Researcher: The target is an IclR family transcriptional regulator from Gammaproteobacteria: MIDTTITIPKDQKQGISSLELGLKILEHIAEYGKPITLKALAELSEMSPSRLHKYLVSLVKLGYISQQSDSKYTLATSSLKIGISALRLIDPIQSAFLCAEKLHREYDRTITVAIWNGNYPLVIKWLDSSRSLNVNIRLGSQLSPFTSASGRIFLAFLPDQRRQEIVDEFFANPPALPRHMGQPLNKSEFMKLLEEIREEKVCRFMQDYLPDINVVSAPIFDVDNNISSIINLLGQTSDTPVEKGSIYEQAVLHACQTATQQLRGYS

The starting nanobody, numbered sequentially along its chain, is: QVQLQESGGGLVQAGGSLRLSCVASGRIDDQVEVVWFRQAPGKERKFVAAILSERTDYAESVKGRFTISRDNAKNTVHLQMNSLKPEDTAVYYCHSDRAGLAPGYWGKGTQVTVSS

A model of the two together, with the target as the first chain:
């Protein structure tokens, strides 16, 4: 974080202003989404066209942008090479862990990360709150696809054929009684609930797991829009509201959106 | 490893009563869901009743006739079956899991036969 106030923070380091400006110009070109004129870029960058042109000369010289025959600028080969190299270094699970850790530090609630092991959600990260919950979920737990929030998120975003196979098999001989808002669900009602989860990209458990525990869960998607992992937040009903619009719902949604953006090359 | 043992099945005349028990080798507490299922010959297994914490649920076909209850001191869940009908004839199974976790555990079943 760069602090620009009149006081100088003890740990604040100065950077090189011209480098920061040059990179911001490059970001403006990338965000514009099509070739851009000098005039439009000067307006976005809040600098004179003559000063901007000096930065563009350097960016063209180094191959980060190119100027087209119509004089507009667009991203070029050096930007592509750096982007590809960065994509090869992205670890989807590490991104989820970092966002889960930040969420845990900010809200002091129980946070888990789950992946799909082919048949069940598998908990691969467990971050306990300072006030432990009375639950038996821990690192390495396999969760029910039907009675856990993680499970419903995975079912909502698995490929259609795989989802249908799992749901059909379960409801042929259900070993458990899935609920929504405390009410038992049949297969048709469960499938409708999954469609709602697909639209909202969130699953909220109130009275659906244990009576005194609320859960909110959201998916993280990879570059191909496939579900990669899930962050769950759990807390007691008395101090962890998870209804639509609640602080904890928004926190989980934000954490998962941030992790998804990291996998897709946005920050 | 949790093991489940059902008991209390048998032959009874229509209108009669039976009390099934499901005993677990591990602890049954408020976070363990126990579900009774039944399976008639040649039919799919069907939900009968469930208990988790203080919450109970029943299949429509048995509401008012069957009562599920838990005795934590004895690690036992009971299914009290009253006003039995020939349609209630089936093998009754209990299933136990900790809420939200997989896998759960099945008992071996107990036969209930209701004669007309």
């Amino acid at each position: 974080m760069i602090d620009t106030t009149i006081t100088i923070p003890k740990d604040q380091k100065q950077g090189i202003s011209s480098l920061e400006l040059g990179l911001k110009i490059l970001e403006h070109i990338a965000e514009y989404g099509k070739p851009i004129t000098l005039k439009a870029l000067a307006e976005l960058s809040e600098m004179s066209p003559s000063r901007l042109h000096k930065y563009l000369v350097s960016l063209v010289k180094l191959g980060y942008i190119s100027q087209q025959s119509d004089s507009k600028y667009t991203l070029a080969t050096s930007s592509l090479k750096i982007g590809i190299s960065a994509l090869r270094l992205i670890d989807p699970i590490q991104s989820a862990f970092l966002c889960a850790e930040k969420l845990h530090r900010e809200y002091d609630r129980t946070i888990t990360v789950a992946i799909w092991n082919g048949n069940y959600p598998l908990v691969i990260k467990w971050l306990d709150s300072s006030r432990s919950l009375n639950v038996n979920i821990r690192l390495g737990s396999q969760l029910s696809p039907f009675t856990s929030a993680s499970g419903r998120i995975f079912l909502a975003f698995l490929p259609d054929q795989r989802r249908q196979e799992i749901v059909d098999e379960f409801f042929a001989n259900p070993p458990a009684l899935p609920r929504h808002m405390g009410q038992p669900l049949n297969k048709s009602e469960f499938m409708k609930l999954l469609e709602e989860i697909r639209e909202e990209k969130v699953c909220r458990f109130m009275q659906d797991y244990l009576p005194d525990i609320n859960v909110v869960s959201a998916p993280i998607f990879d570059v191909d829009n496939n579900i990669s992992s899930i962050i769950n937040l759990l807390g007691q009903t008395s101090d962890t509201p998870v209804e639509k619009g609640s602080i904890y719902e928004q926190a989980v949604l934000h954490a998962c959106q941030t992790a998804t953006q990291q996998l897709r090359g946005y920050s | 490893q949790v093991q489940l043992q059902e008991s209390g099945g048998g032959l009874v005349q229509a209108g009669g009563s039976l009390r099934l028990s499901c005993v677990a080798s591990g602890r049954i507490d408020d976070q363990v869901e126990v579900v009774w299922f039944r399976q008639a010959p040649g039919k799919e297994r069907k939900f009968v009743a469930a208990i988790l914490s203080e919450r109970t649920d029943y299949a429509e076909s048995v509401k008012g006739r069957f009562t599920i209850s838990r005795d934590n001191a004895k690690n036992t869940v009971h299914l009290q079956m009253n006003s039995l009908k020939p349609e209630d004839t089936a093998v009754y199974y209990c299933h136990s899991d900790r809420a939200g976790l997989a896998p759960g555990y099945w008992g071996k079943g107990t036969q209930v036969t209701v004669s007309s």

Modeller: Every structure and outcome here is computed rather than measured.

Researcher: Is the predicted effect of Arg55Met+Leu101Phe on the nanobody's affinity positive, negative or null?

Modeller: Strongly negative. Arg55, in CDR2, hydrogen-bonds to the backbone of the target's Gln207 and lies against its Arg179, despite their like charges. Leu101, in CDR3, only grazes the target around Asn136 and Gln142. Methionine cannot donate that bond, and phenylalanine adds bulk, but the mutant has no reliable binding pose, and neither edit can be blamed separately.

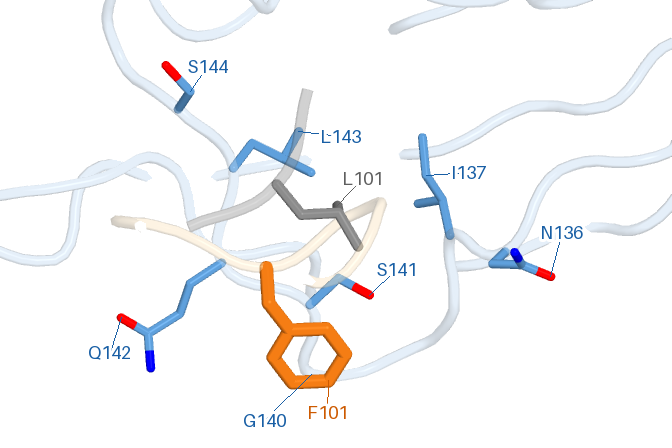
Leu101Phe near the target's Asn136, Ile137 and Gly140 to Ser144, with the old side chain gray, the new one orange and target residues blue. Each close-up shows one of several predicted models, with close polar atoms joined by dashes; only those that persist from model to model count as bonds in the text.

Researcher: Is predicted binding lower or higher after Gly100Leu?

Modeller: Much lower. Gly100, in CDR3, forms a backbone-to-backbone hydrogen bond with the target's Ser144, and with leucine the complex becomes uncertain. Glycine allows close approach and unusual backbone angles, and this bond may need either.

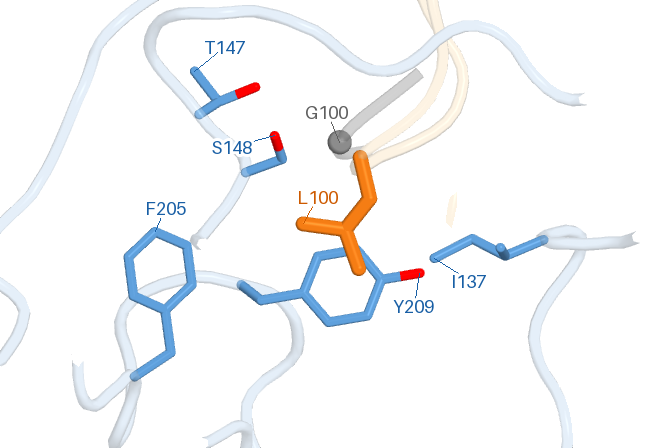
Gly100Leu laid onto the earlier design's pose, near the target's Ile137, Thr147, Ser148 and Tyr209.

Researcher: Is the Arg55Thr mutant predicted to be a stronger or weaker binder than the current lead, the starting design?

Modeller: Far weaker, with no dependable placement on the target. Threonine removes the repulsion with the target's Arg179, but is probably too short to lie along it or reach the backbone of Gln207.

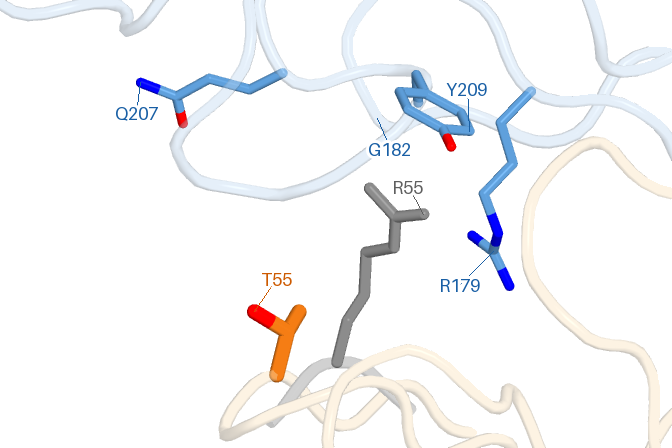
Arg55Thr near the target's Arg179, Gly182, Gln207 and Tyr209.

Researcher: What is the expected effect of Arg55Leu on affinity?

Modeller: Strongly negative, and the pose is again unresolved. Leucine offers a hydrocarbon surface for the target's Arg179 but no side-chain donor for Gln207. This suggests that arginine's reach and hydrogen bonding together outweigh the cost of its charge.

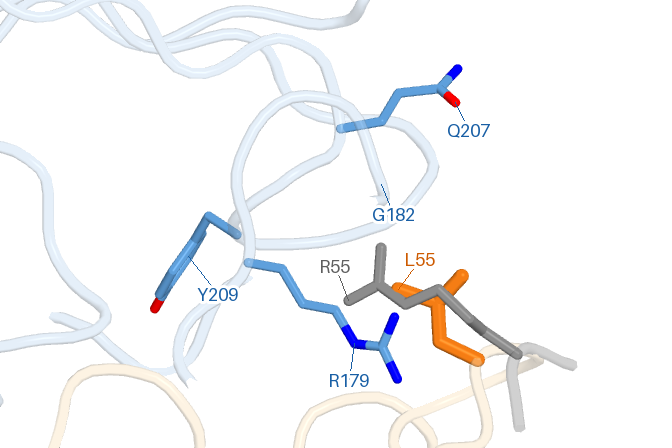
Arg55Leu beside the target's Arg179, Gly182, Gln207 and Tyr209.

Researcher: Does modelled binding go down or up with Arg55Thr+Ala102Val?

Modeller: Far down. Ala102, in CDR3, rests against the target's Tyr120 and pairs its backbone with that of Gln142. The mutant has no trustworthy pose, but Arg55Thr does that alone, so we learn little about valine.

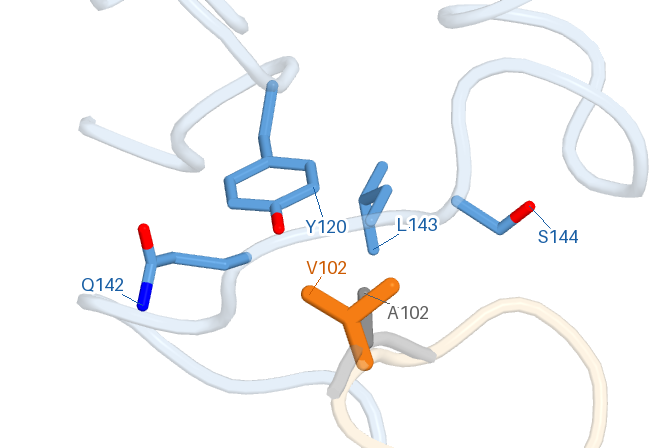
Ala102Val near the target's Tyr120, Gln142, Leu143 and Ser144.

Researcher: Should Gly100Tyr make a stronger or weaker binder than the current lead?

Modeller: A far weaker one, as predicted, with no clear binding mode. Like leucine, the aromatic ring may crowd the spot where glycine brings the nanobody's backbone up to the target's Ser144.

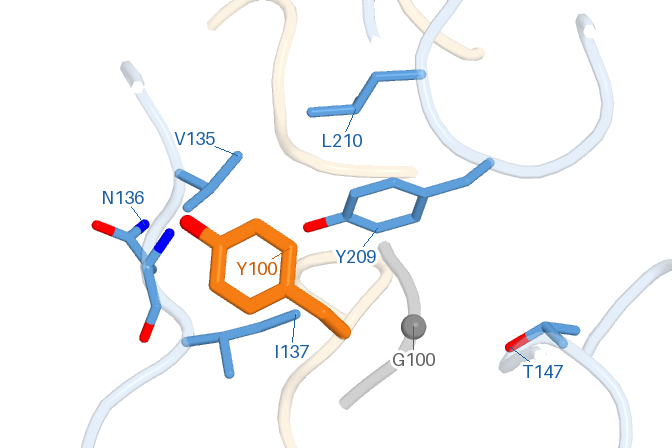
Gly100Tyr laid onto the earlier design's pose, near the target's Val135 to Ile137, Thr147, Tyr209 and Leu210.

Researcher: Is the computed effect of Val35Ile+Arg55Phe positive, negative or null?

Modeller: Strongly negative, leaving no credible pose. Val35, at the end of CDR1, only brushes the target's Pro175, and isoleucine enlarges it modestly. Phenylalanine cannot replace the bond from Arg55 to the target's Gln207. Given the other mutants at 55, that loss could suffice, though the edits aren't separated.

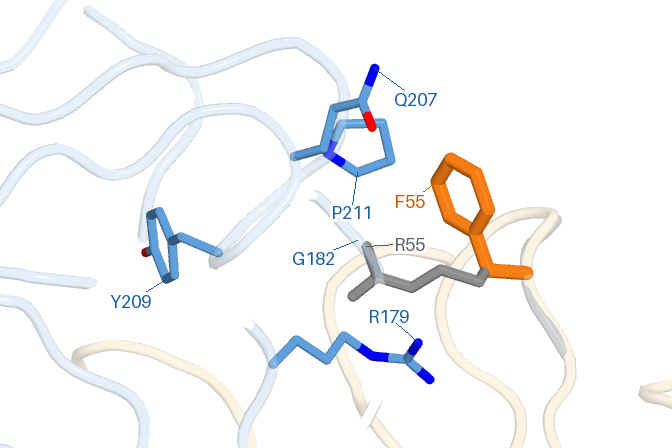
Arg55Phe laid onto the earlier design's pose, near the target's Arg179, Gln207, Tyr209 and Pro211.

Researcher: Is expected binding lower or higher after Asp57Thr?

Modeller: Higher, and this becomes the current lead. Asp57, in CDR2, forms a salt bridge with the target's Arg179. Threonine hydrogen-bonds to that arginine instead and also touches Pro184. Elsewhere, the nanobody's Phe37 loses contact with the target's Pro175, and its Ser53 with Pro211. A hydroxyl beside a methyl group may suit this partly polar, partly nonpolar spot better than a carboxylate, which is costly to strip of water.

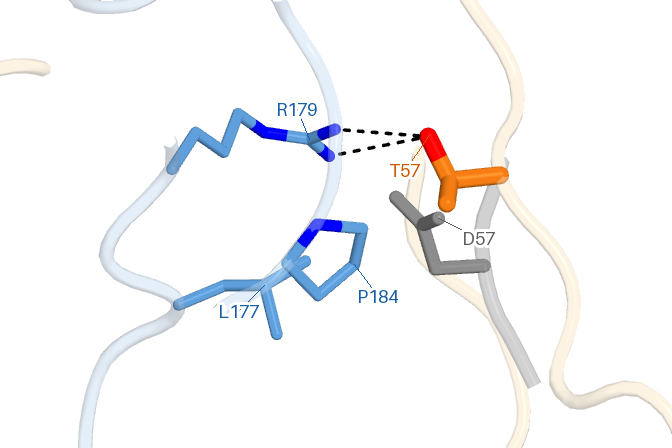
Asp57Thr near the target's Leu177, Arg179 and Pro184.

Researcher: Is Ala102Ser predicted to bind more strongly or weakly than this new lead?

Modeller: Much more weakly. In the lead, Ala102 sits against the target's Tyr120 and Ser144 while keeping its backbone bond to Gln142. With serine, the arrangement is uncertain. The added hydroxyl may be partly buried without a partner, where a methyl group sits comfortably.

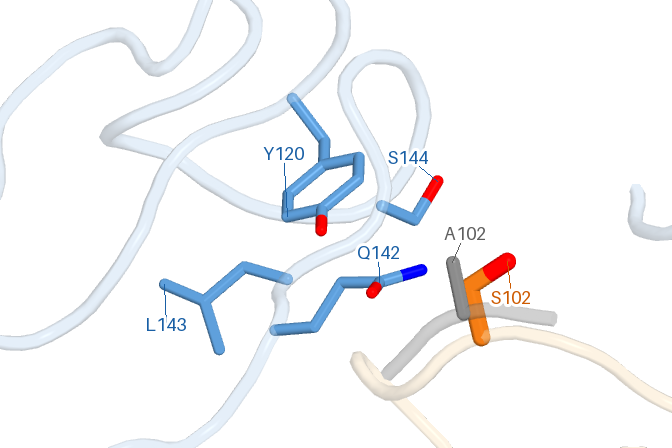
Ala102Ser beside the target's Tyr120, Gln142, Leu143 and Ser144.

Researcher: What does Thr57Glu+Ala99Ile do to predicted affinity?

Modeller: The effect is strongly negative, and no pose is convincing. Glutamate puts a longer, charged side chain where threonine meets the target's Arg179 and Pro184. Isoleucine adds branching next to the CDR3 backbone, where Ala99 contacts the target's Tyr209 and Leu210. Either could be responsible.

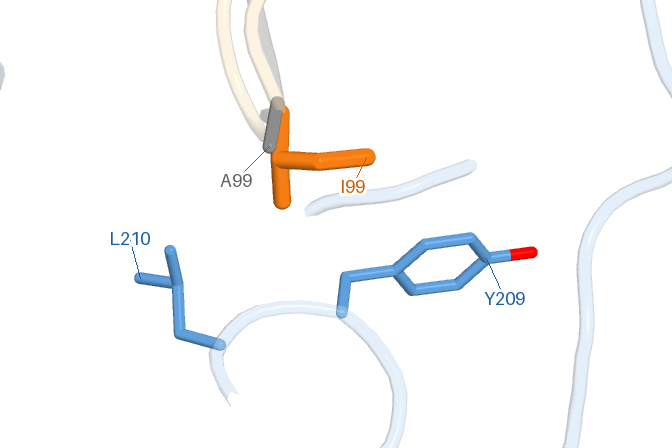
Ala99Ile near the target's Tyr209 and Leu210.

Researcher: Is computed binding lower or higher with Gly100Arg?

Modeller: Much lower, again without a settled pose. Aliphatic, aromatic and charged replacements all fare alike, which suggests that the backbone bond to the target's Ser144 depends on glycine's small size or flexibility.

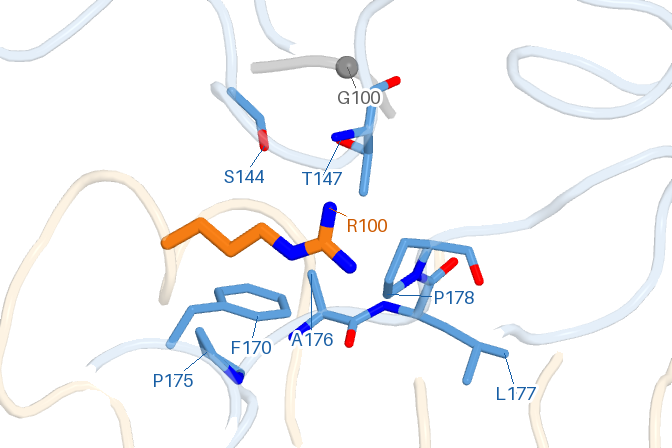
Gly100Arg laid onto the earlier design's pose, near the target's Ser144, Thr147, Phe170 and Pro175 to Pro178.

Researcher: Is Arg98Thr+Ala102Val a stronger or weaker binder than the current lead in the predictions?

Modeller: Far weaker, and its placement is unreliable. In the lead, Arg98 of CDR3 lies against the target's Asn136 and hydrogen-bonds to it, which threonine may be too short to do. Valine adds bulk beside the target's Tyr120, but it again comes with another edit, so its own effect remains unknown.

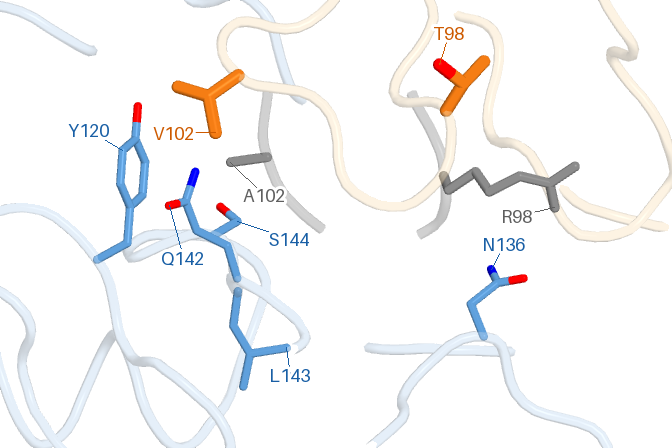
Arg98Thr+Ala102Val laid onto the earlier design's pose, near the target's Asn136, Tyr120 and Gln142 to Ser144.

Researcher: Is the modelled effect of Ala102Ile positive, negative or null?

Modeller: Positive, so it joins Asp57Thr in the current lead. Isoleucine keeps alanine's contacts with the target's Tyr120 and Ser144 and the backbone bond to Gln142, and adds side-chain contact with Gln142 and Leu143. The nanobody's Leu101 also settles against the target's Asn136. Taken with serine, this suggests room for nonpolar bulk at 102. The valine mutants may owe their losses to the accompanying edits.

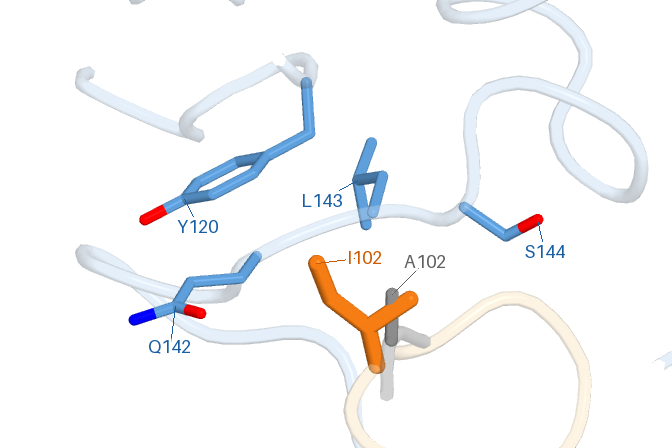
Ala102Ile near the target's Tyr120, Gln142, Leu143 and Ser144.

Researcher: Is predicted binding lower or higher after Val35Phe+Pro103Glu?

Modeller: Higher, and both edits carry forward. Val35 has no consistent target contact in the preceding lead, whereas phenylalanine reaches the nonpolar Ala176 and Leu177. Position 103, in CDR3, makes no lasting contact as either proline or glutamate. The nanobody's Gln31 gains contact with the target's Asn136, and its Phe37 shifts from Pro174 to Pro175. The ring's new contacts are a plausible cause, but glutamate could alter the loop's shape, so neither edit earns sole credit.

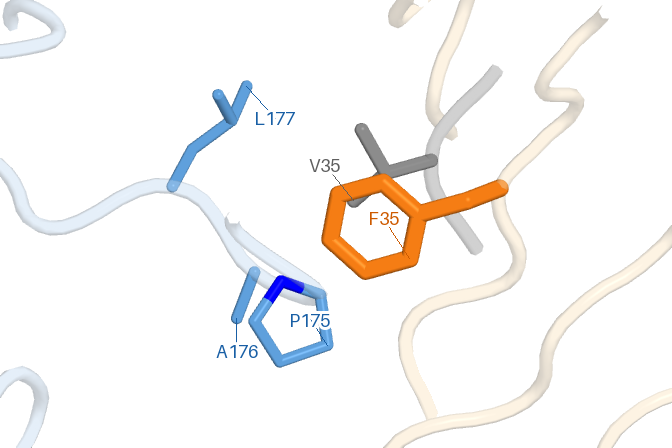
Val35Phe near the target's Pro175, Ala176 and Leu177.

Researcher: Is the Ala99Met mutant expected to bind more strongly or weakly than the current lead?

Modeller: Neither; it is predicted to be about on par, and the lead keeps alanine. Ala99 now touches the target's Tyr209, and methionine extends to Leu210 as well. A flexible, unbranched side chain seems to fit, but the contacts don't explain why the added surface brings no gain.

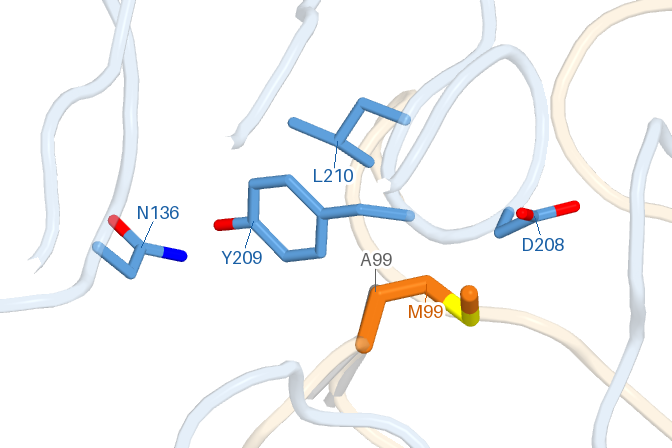
Ala99Met near the target's Asn136, Asp208, Tyr209 and Leu210.

Researcher: Which design is best overall?

Modeller: The one carrying Val35Phe+Asp57Thr+Ala102Ile+Pro103Glu. It is predicted to bind far better than the start, with a confidently modelled interface. Its sequence is: QVQLQESGGGLVQAGGSLRLSCVASGRIDDQVEVFWFRQAPGKERKFVAAILSERTTYAESVKGRFTISRDNAKNTVHLQMNSLKPEDTAVYYCHSDRAGLIEGYWGKGTQVTVSS

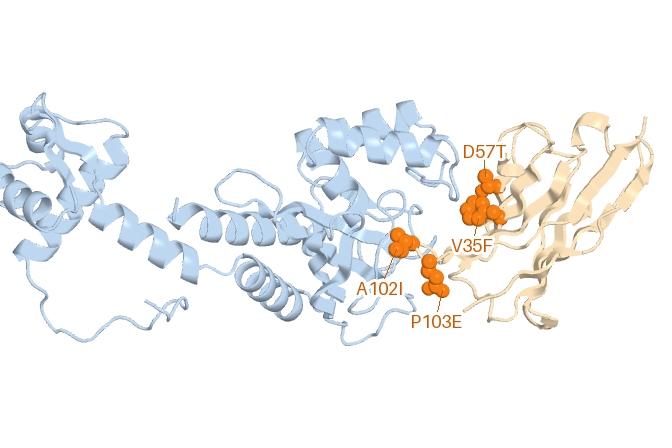
The whole final complex, with the target pale blue, the nanobody pale orange and side chains that differ from the start as orange spheres.

Researcher: What does this target want from a binder?

Modeller: The predictions favor a CDR3 that pairs its backbone with the target's loop at Gln142 and Ser144, using glycine at 100 and nonpolar isoleucine at 102. In CDR2, they favor arginine at 55 to reach the backbone of the target's Gln207, and threonine at 57 to hydrogen-bond with Arg179, which also forms a salt bridge with the nanobody's Glu33.

The target's nonpolar stretch from Pro175 to Leu177 is covered by the nanobody's aromatic Phe35, Phe37, Phe47 and Trp106, along with His95. The nanobody's polar Gln31 and Arg98 engage the target around Asn136, and alanine at 99 is enough against Tyr209. Of these, Phe35 arrives only with Glu103, and most of the others are never varied.

The predictions argue against bulky side chains at 100, serine at 102, and swapping Arg55 for a shorter or nonpolar residue, even though it sits beside a like charge.